# Designing a minibinder against ribosomal silencing factor RsfS

Target, bacterial RsfS: MRPKNLSKHIIKILSEKKAEDILLIDVRRVLSPYISYFVIATATSETHSRALIDEIKQKLKKKGIKTSHIEGYLYGHWILMDYIDVVVHIFLPEERKYYGLEDLWGDMPTYRFS

Starting binder: MSDDWFPAVKMYEKMMRIFKEVAGEEDEEAIESFEEEFEEIEEEEDESERTERAIELTHAVMLAIRKVLQ

All structures and outcomes described here are computed predictions, and none has been verified by measurement.

## Ser2Tyr + His59Val

In the starting binder, our parent, loop residue Ser2 grazes target Tyr75, and His59 in helix 3 rests on target Leu104. Should Ser2Tyr + His59Val be considered a gain-of-binding mutant?

Prediction: No, it loses binding. Tyr2 lies against target Tyr75 and His77, and Val59 keeps the Leu104 contact. Binder Asp4, however, loses its hydrogen bond to the backbone of target Trp78, which may outweigh the added packing.

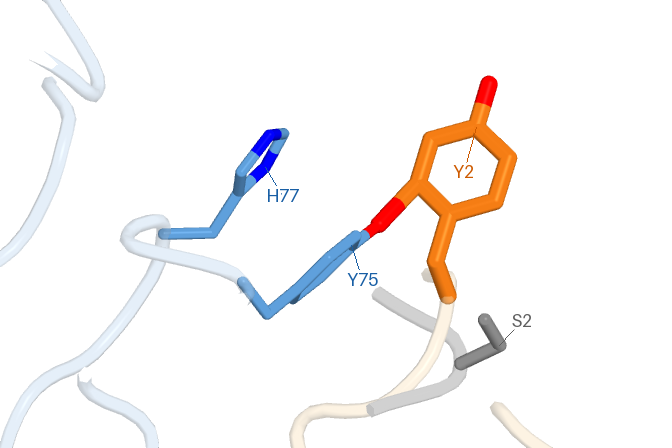
Ser2Tyr beside target Tyr75 and His77, with the old side chain gray, the new one orange and target residues blue. The close-ups each come from a single predicted structure, whose polar contacts are dashed; the description keeps to bonds found in a majority of the models.

## Phe6Tyr + Ala8Leu

In binder helix 1, Phe6 brushes target Glu71 and Ala8 sits against target Trp78. Is Phe6Tyr + Ala8Leu bad news for binding?

Prediction: Yes, very bad news. No reliable bound arrangement emerges. Leucine may be too large for the space beside Trp78, though the two substitutions cannot be separated.

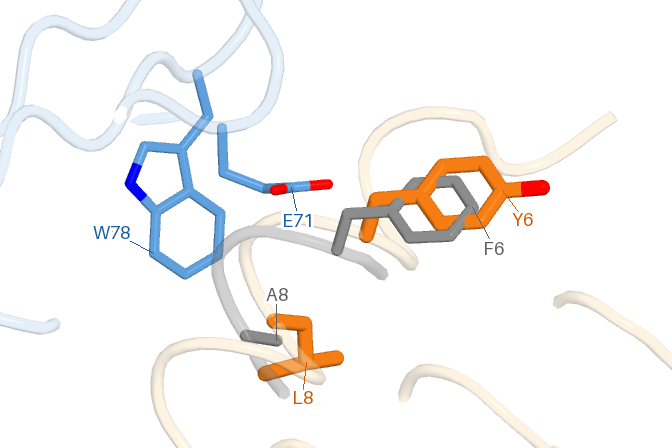
Phe6Tyr and Ala8Leu with target Glu71 and Trp78.

## Ile18Met

Binder Ile18, in helix 1, touches target Tyr34 and Ile35. Is the Ile18Met mutant worse at binding than the parent?

Prediction: Yes, worse. Methionine keeps Tyr34 and reaches target Leu31, but gives up Ile35. The branched, less flexible isoleucine probably fits this target loop better.

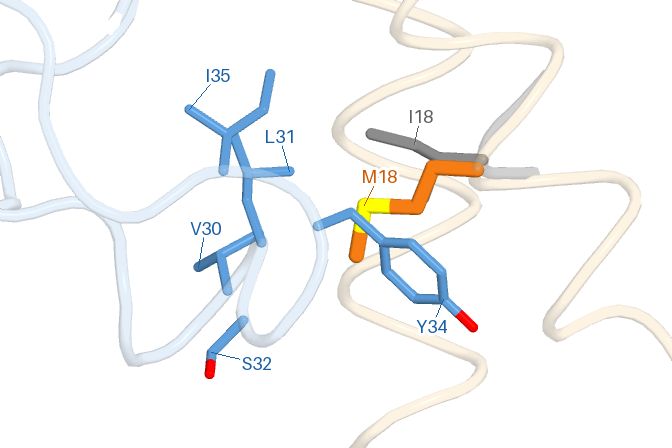
Ile18Met near target Leu31, Tyr34 and Ile35.

## Pro7Phe + Leu69Tyr

Binder Pro7, in helix 1, nestles against target Glu71 and Trp78, while Leu69 in helix 3 only skims target Val30. Does Pro7Phe + Leu69Tyr gain binding?

Prediction: No, it loses a great deal. The binder cannot be placed with confidence. One possibility is that phenylalanine overfills the space that suits compact proline, but Tyr69 may also contribute.

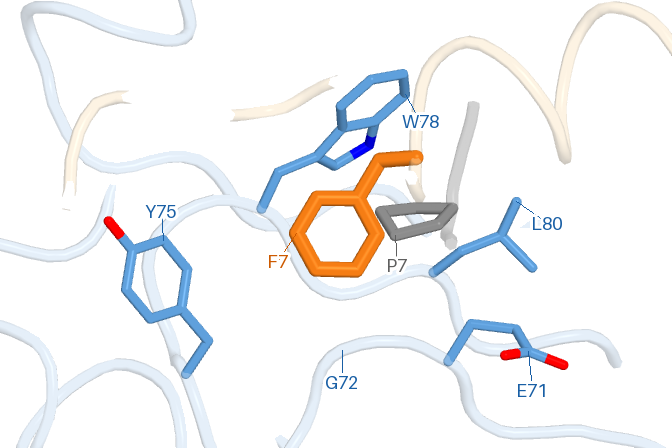
Pro7Phe with target Glu71, Trp78 and Leu80.

## Ser2Lys + Pro7His

Binder Ser2 lies at the fringe of target Tyr75, and Pro7 meets target Glu71 and Trp78. Does Ser2Lys + Pro7His spell trouble for binding?

Prediction: Yes, serious trouble. Again there is no dependable model of the complex. Both mutants that replace Pro7 with a larger ring fare badly, suggesting that its size or rigidity matters, although neither changes it alone.

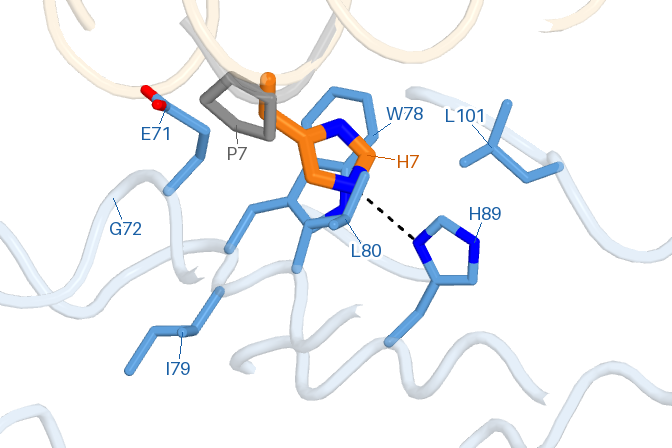
Pro7His among target Glu71, Trp78, Leu80 and His89.

## Ile65Leu

Binder Ile65, in helix 3, leans on target Leu31. Does Ile65Leu bind less well than the parent?

Prediction: No, they are comparable, and the parent stays. Leucine keeps the Leu31 contact, while binder Met11 loses touch with target His89. Either aliphatic isomer seems adequate here.

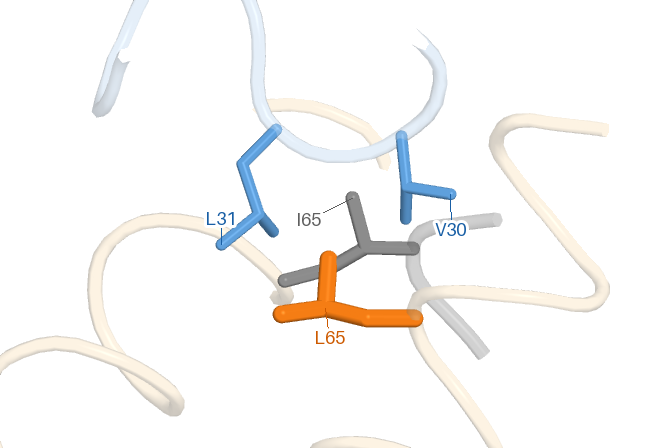
Ile65Leu beside target Val30 and Leu31.

## Ser48Met

Binder Ser48, in helix 3, makes only glancing contact with target Tyr98. Should Ser48Met count as a gain-of-binding substitution?

Prediction: No, binding is neutral, and serine stays. Methionine settles against Tyr98, while binder Glu21 parts from target Tyr34. Extra packing at this spot appears to be worth little.

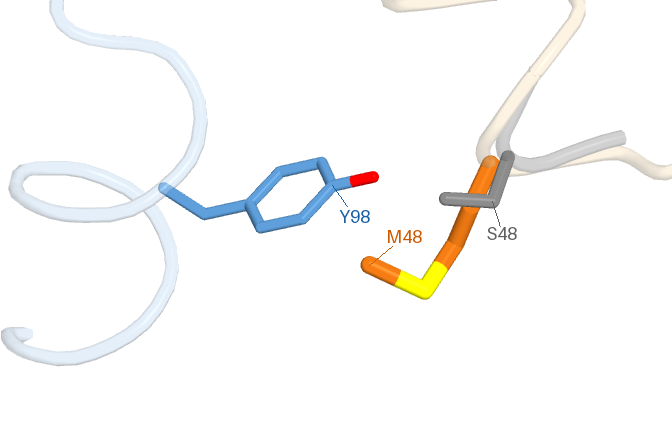
Ser48Met next to target Tyr98.

## Met62Phe

Binder Met62, in helix 3, contacts target Val30 and Trp105. Is Met62Phe bad news for binding?

Prediction: No, it is very good news, and this mutant becomes the parent. Phe62 keeps both contacts and adds target Leu31. Other binder residues gain too: Met15 reaches target Trp105, Ile18 reaches Leu31, and Ile65 reaches Val30. The broad, rigid ring probably fills this hydrophobic patch better than a flexible methionine and helps both helices settle onto it.

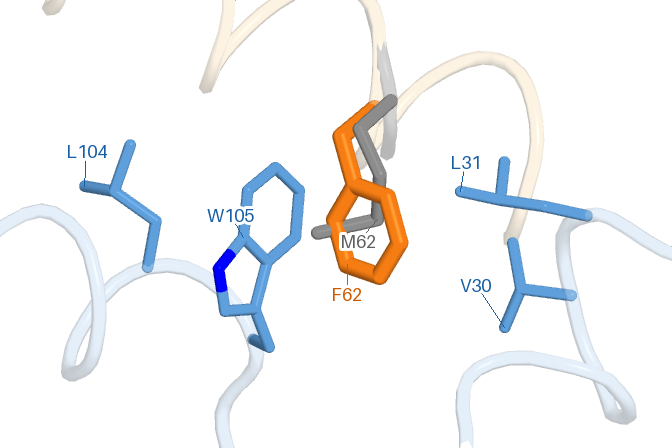
Met62Phe with target Val30, Leu31, Leu104 and Trp105.

## Ala8Tyr + Glu21Val

In helix 1 of the new parent, Ala8 faces target Trp78 and Glu21 lies against target Tyr34. Is Ala8Tyr + Glu21Val worse at binding than this parent?

Prediction: Yes, far worse. The modelled complex is too uncertain to show contacts. As with the mutant carrying Ala8Leu, crowding at Trp78 is a plausible cause, but a role for Val21 is not excluded.

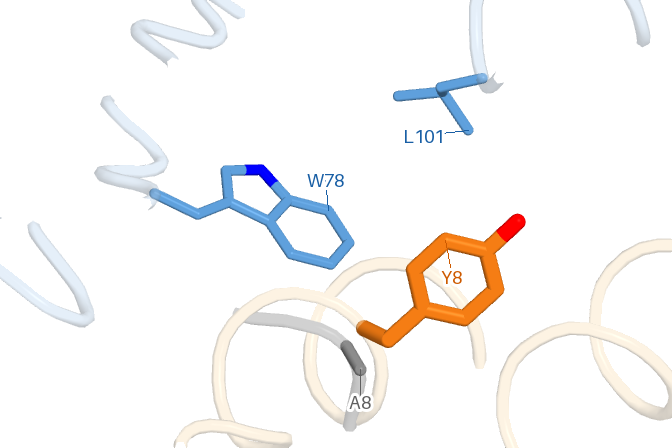
Ala8Tyr near target Trp78 and Leu101.

## Glu21Asp

Glu21Asp shortens the binder side chain that rests on target Tyr34, keeping its negative charge. Is this a gain-of-binding mutant?

Prediction: No, binding is about the same, so glutamate stays. Asp21 keeps the packing and adds a hydrogen bond to Tyr34, which binder Val22 now also touches. Binder Ile18 loses target Leu31, perhaps cancelling these gains.

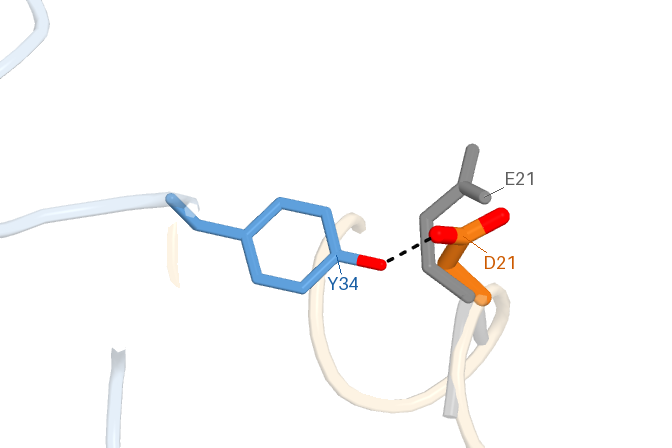
Glu21Asp beside target Tyr34.

## Ile55His

Binder Ile55, in helix 3, presses against target Trp78 and Tyr99. Does Ile55His bode ill for binding?

Prediction: Yes, binding weakens. Histidine touches target Tyr99 and Leu101 and hydrogen-bonds to the Tyr99 backbone, but leaves Trp78. Packing also lapses between binder Lys14 and target Asp82, and between binder Ile65 and target Val30. A polar bond seems a poor trade for hydrophobic cover of Trp78.

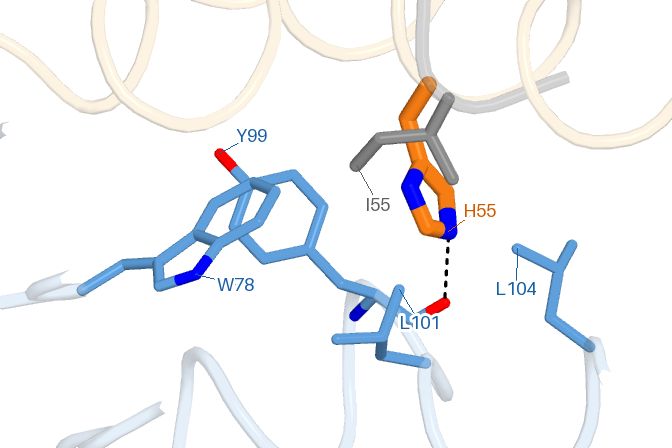
Ile55His with target Trp78, Tyr99, Leu101 and Leu104.

## His59Trp + Ile65Met

In this parent, His59 touches target Leu104 and hydrogen-bonds to its backbone, while Ile65 spans target Val30 and Leu31. Is His59Trp + Ile65Met a poorer binder than the parent?

Prediction: Yes, much poorer. Trp59 stays on Leu104 without the hydrogen bond, Met65 retains only Leu31, and binder Ile18 loses Leu31. Looser packing around binder Phe62 may be responsible, but neither substitution can be singled out.

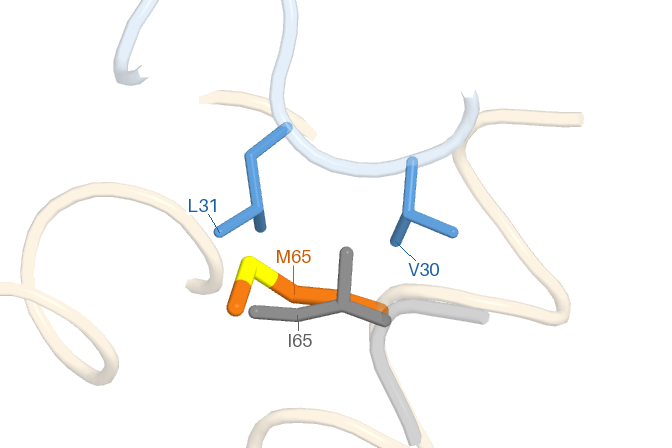
Ile65Met beside target Val30 and Leu31.

## Phe6Gly + Lys10Tyr

In binder helix 1, Phe6 scarcely reaches target Glu71. Lys10 contacts target His69, Glu71 and Leu80, with a hydrogen bond to His69. Should Phe6Gly + Lys10Tyr be considered a gain-of-binding mutant?

Prediction: Yes, it gains binding and becomes the parent. Tyr10 lies across target His69, Leu80 and Asp82, and its hydrogen bond goes to Asp82. Binder Lys14 stops packing against Asp82 but keeps their salt bridge, and Gly6 remains marginal. Tyrosine plausibly suits this mixed surface by offering both a ring and a hydroxyl, though removing Phe6 could also help.

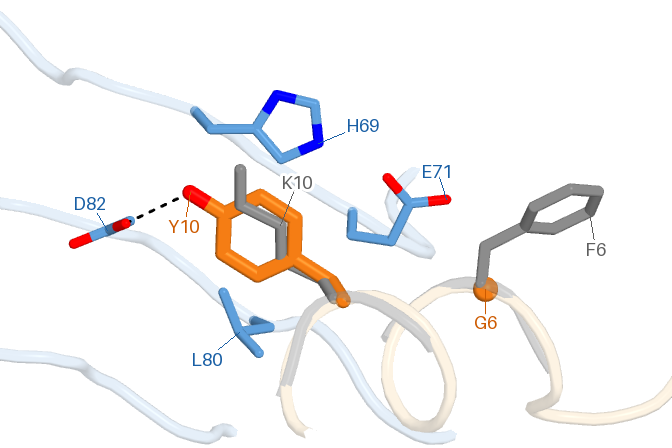
Phe6Gly and Lys10Tyr with target His69, Glu71, Leu80 and Asp82.

## Lys14Arg + His59Val

Binder Lys14, in helix 1, touches target Ile35 and pairs with the charge of Asp82. Binder His59 holds target Leu104 by packing and a backbone hydrogen bond. Is Lys14Arg + His59Val bad news for binding?

Prediction: No, neither good nor bad, and the parent stays. Arg14 preserves lysine's contacts and hydrogen-bonds to the backbones of target Tyr34 and Ile84. Val59 trades its hydrogen bond for contact with target Trp105. Among other shifts, binder Asp4 loses its packing against target Trp78 and its hydrogen bond to Tyr99, so gains and losses may balance.

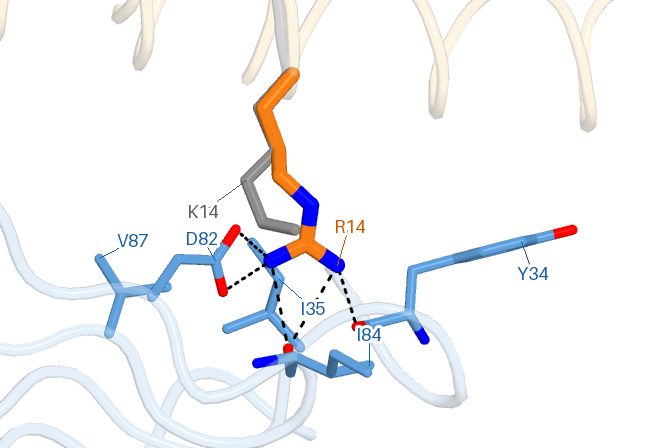
Lys14Arg among target Tyr34, Ile35, Asp82 and Ile84.

## Ser48Pro + His59Phe

In the parent, Ser48 now hydrogen-bonds to target Tyr98, as His59 does to the backbone of target Leu104. Is Ser48Pro + His59Phe worse at binding?

Prediction: No, they are comparable, and neither substitution is kept. Both hydrogen bonds go, but Pro48 rests on Tyr98 and Phe59 on target Leu104 and Trp105. Binder Asp3 takes over from Asp4 in bonding to target Tyr99. Nonpolar contact may compensate for the lost bonds.

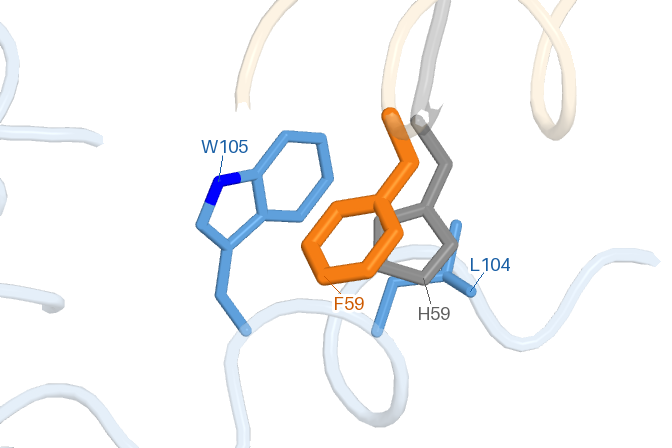
His59Phe beside target Leu104 and Trp105.

## Glu21Asp + His59Phe

Binder Glu21 meets target Tyr34, and binder His59 meets target Leu104. Does Glu21Asp + His59Phe gain binding?

Prediction: No, binding is neutral, and the parent stands. Asp21 again hydrogen-bonds to Tyr34, and Phe59 exchanges the backbone bond for contact with target Trp105. Binder Phe62 reaches target Met108, but binder Met15 and Ile18 lose Trp105 and Leu31 respectively. Contacts seem to be redistributed without net benefit.

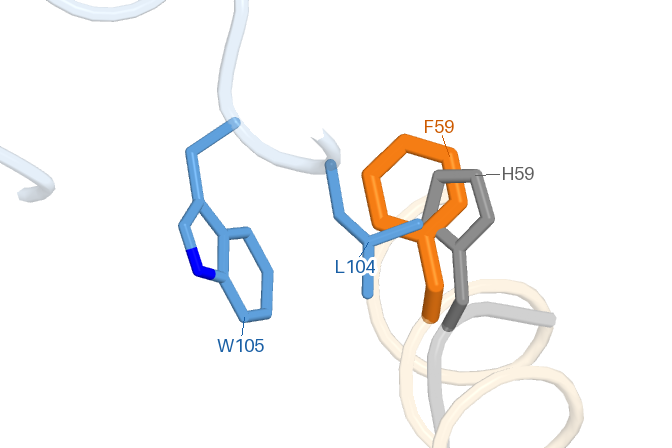
His59Phe with target Leu104 and Trp105.

## Asp4Tyr + Met11Tyr

Binder loop residue Asp4 touches target Tyr75, Trp78 and Tyr99, hydrogen-bonding to Tyr99 and the Trp78 backbone, but sits near the like charge of target Glu95. Binder Met11, in helix 1, contacts target Phe38, Leu80, His89 and Trp105. Is Asp4Tyr + Met11Tyr bad news for binding?

Prediction: Yes, it is bad news. Tyr4 removes the like-charge pairing and still bonds to Tyr99, but lets go of Trp78. Tyr11 gains target Leu101 while losing Leu80 and Trp105, and binder Met15 and Ile18 also shed hydrophobic contacts. Either ring, or both, may fit less well than the side chain it replaces.

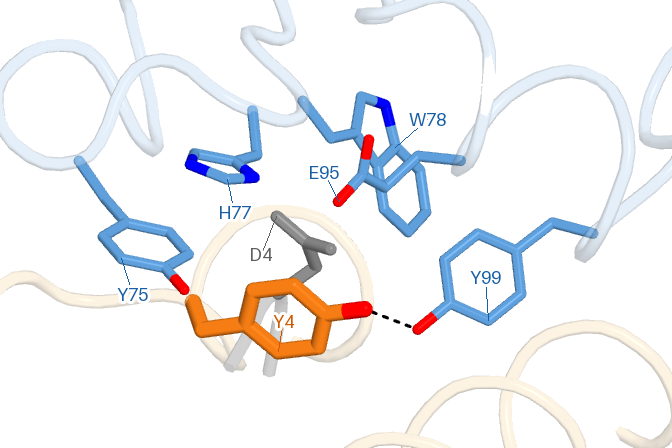
Asp4Tyr among target Tyr75, Trp78, Glu95 and Tyr99.

## The resulting design

The best design carries Phe6Gly + Lys10Tyr + Met62Phe. It is predicted to bind far better than the start, with a confidently modelled interface.

Final binder: MSDDWGPAVYMYEKMMRIFKEVAGEEDEEAIESFEEEFEEIEEEEDESERTERAIELTHAVFLAIRKVLQ

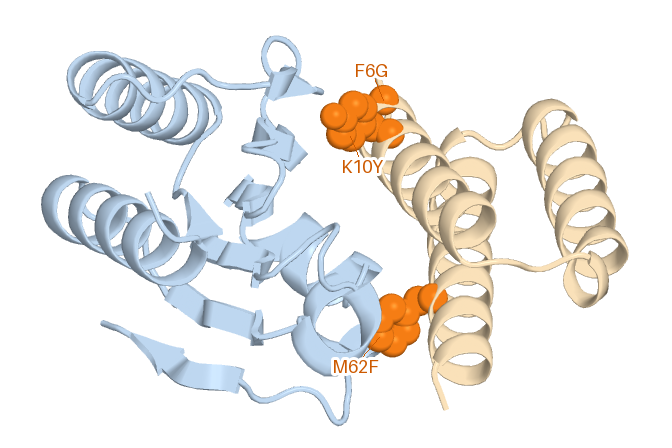
The whole final complex, with the target pale blue, the binder pale orange and side chains that differ from the start as orange spheres.

## What RsfS wants from a binder

The predictions favor close hydrophobic packing over target Val30, Leu31 and Trp105. Phenylalanine at binder position 62 is the clearest single gain, supported by Met15, Ile18, and isoleucine or leucine at 65. Binder Met11 extends this packing to target Phe38 and Leu80.

Around target Trp78, they favor compact Pro7 and Ala8, nonpolar Ile55, and Asp4 bonded to the target backbone. At target Asp82, they favor a positive side chain at binder position 14 and tyrosine at 10, tested only alongside Gly6. Binder positions 21, 48 and 59 accept some substitutions without predicted gain.

The predictions argue against methionine at 18 and histidine at 55. On the evidence of paired substitutions only, they also discourage bulk at 7 or 8, tyrosines at both 4 and 11, Trp59 with Met65, and Tyr2 with Val59.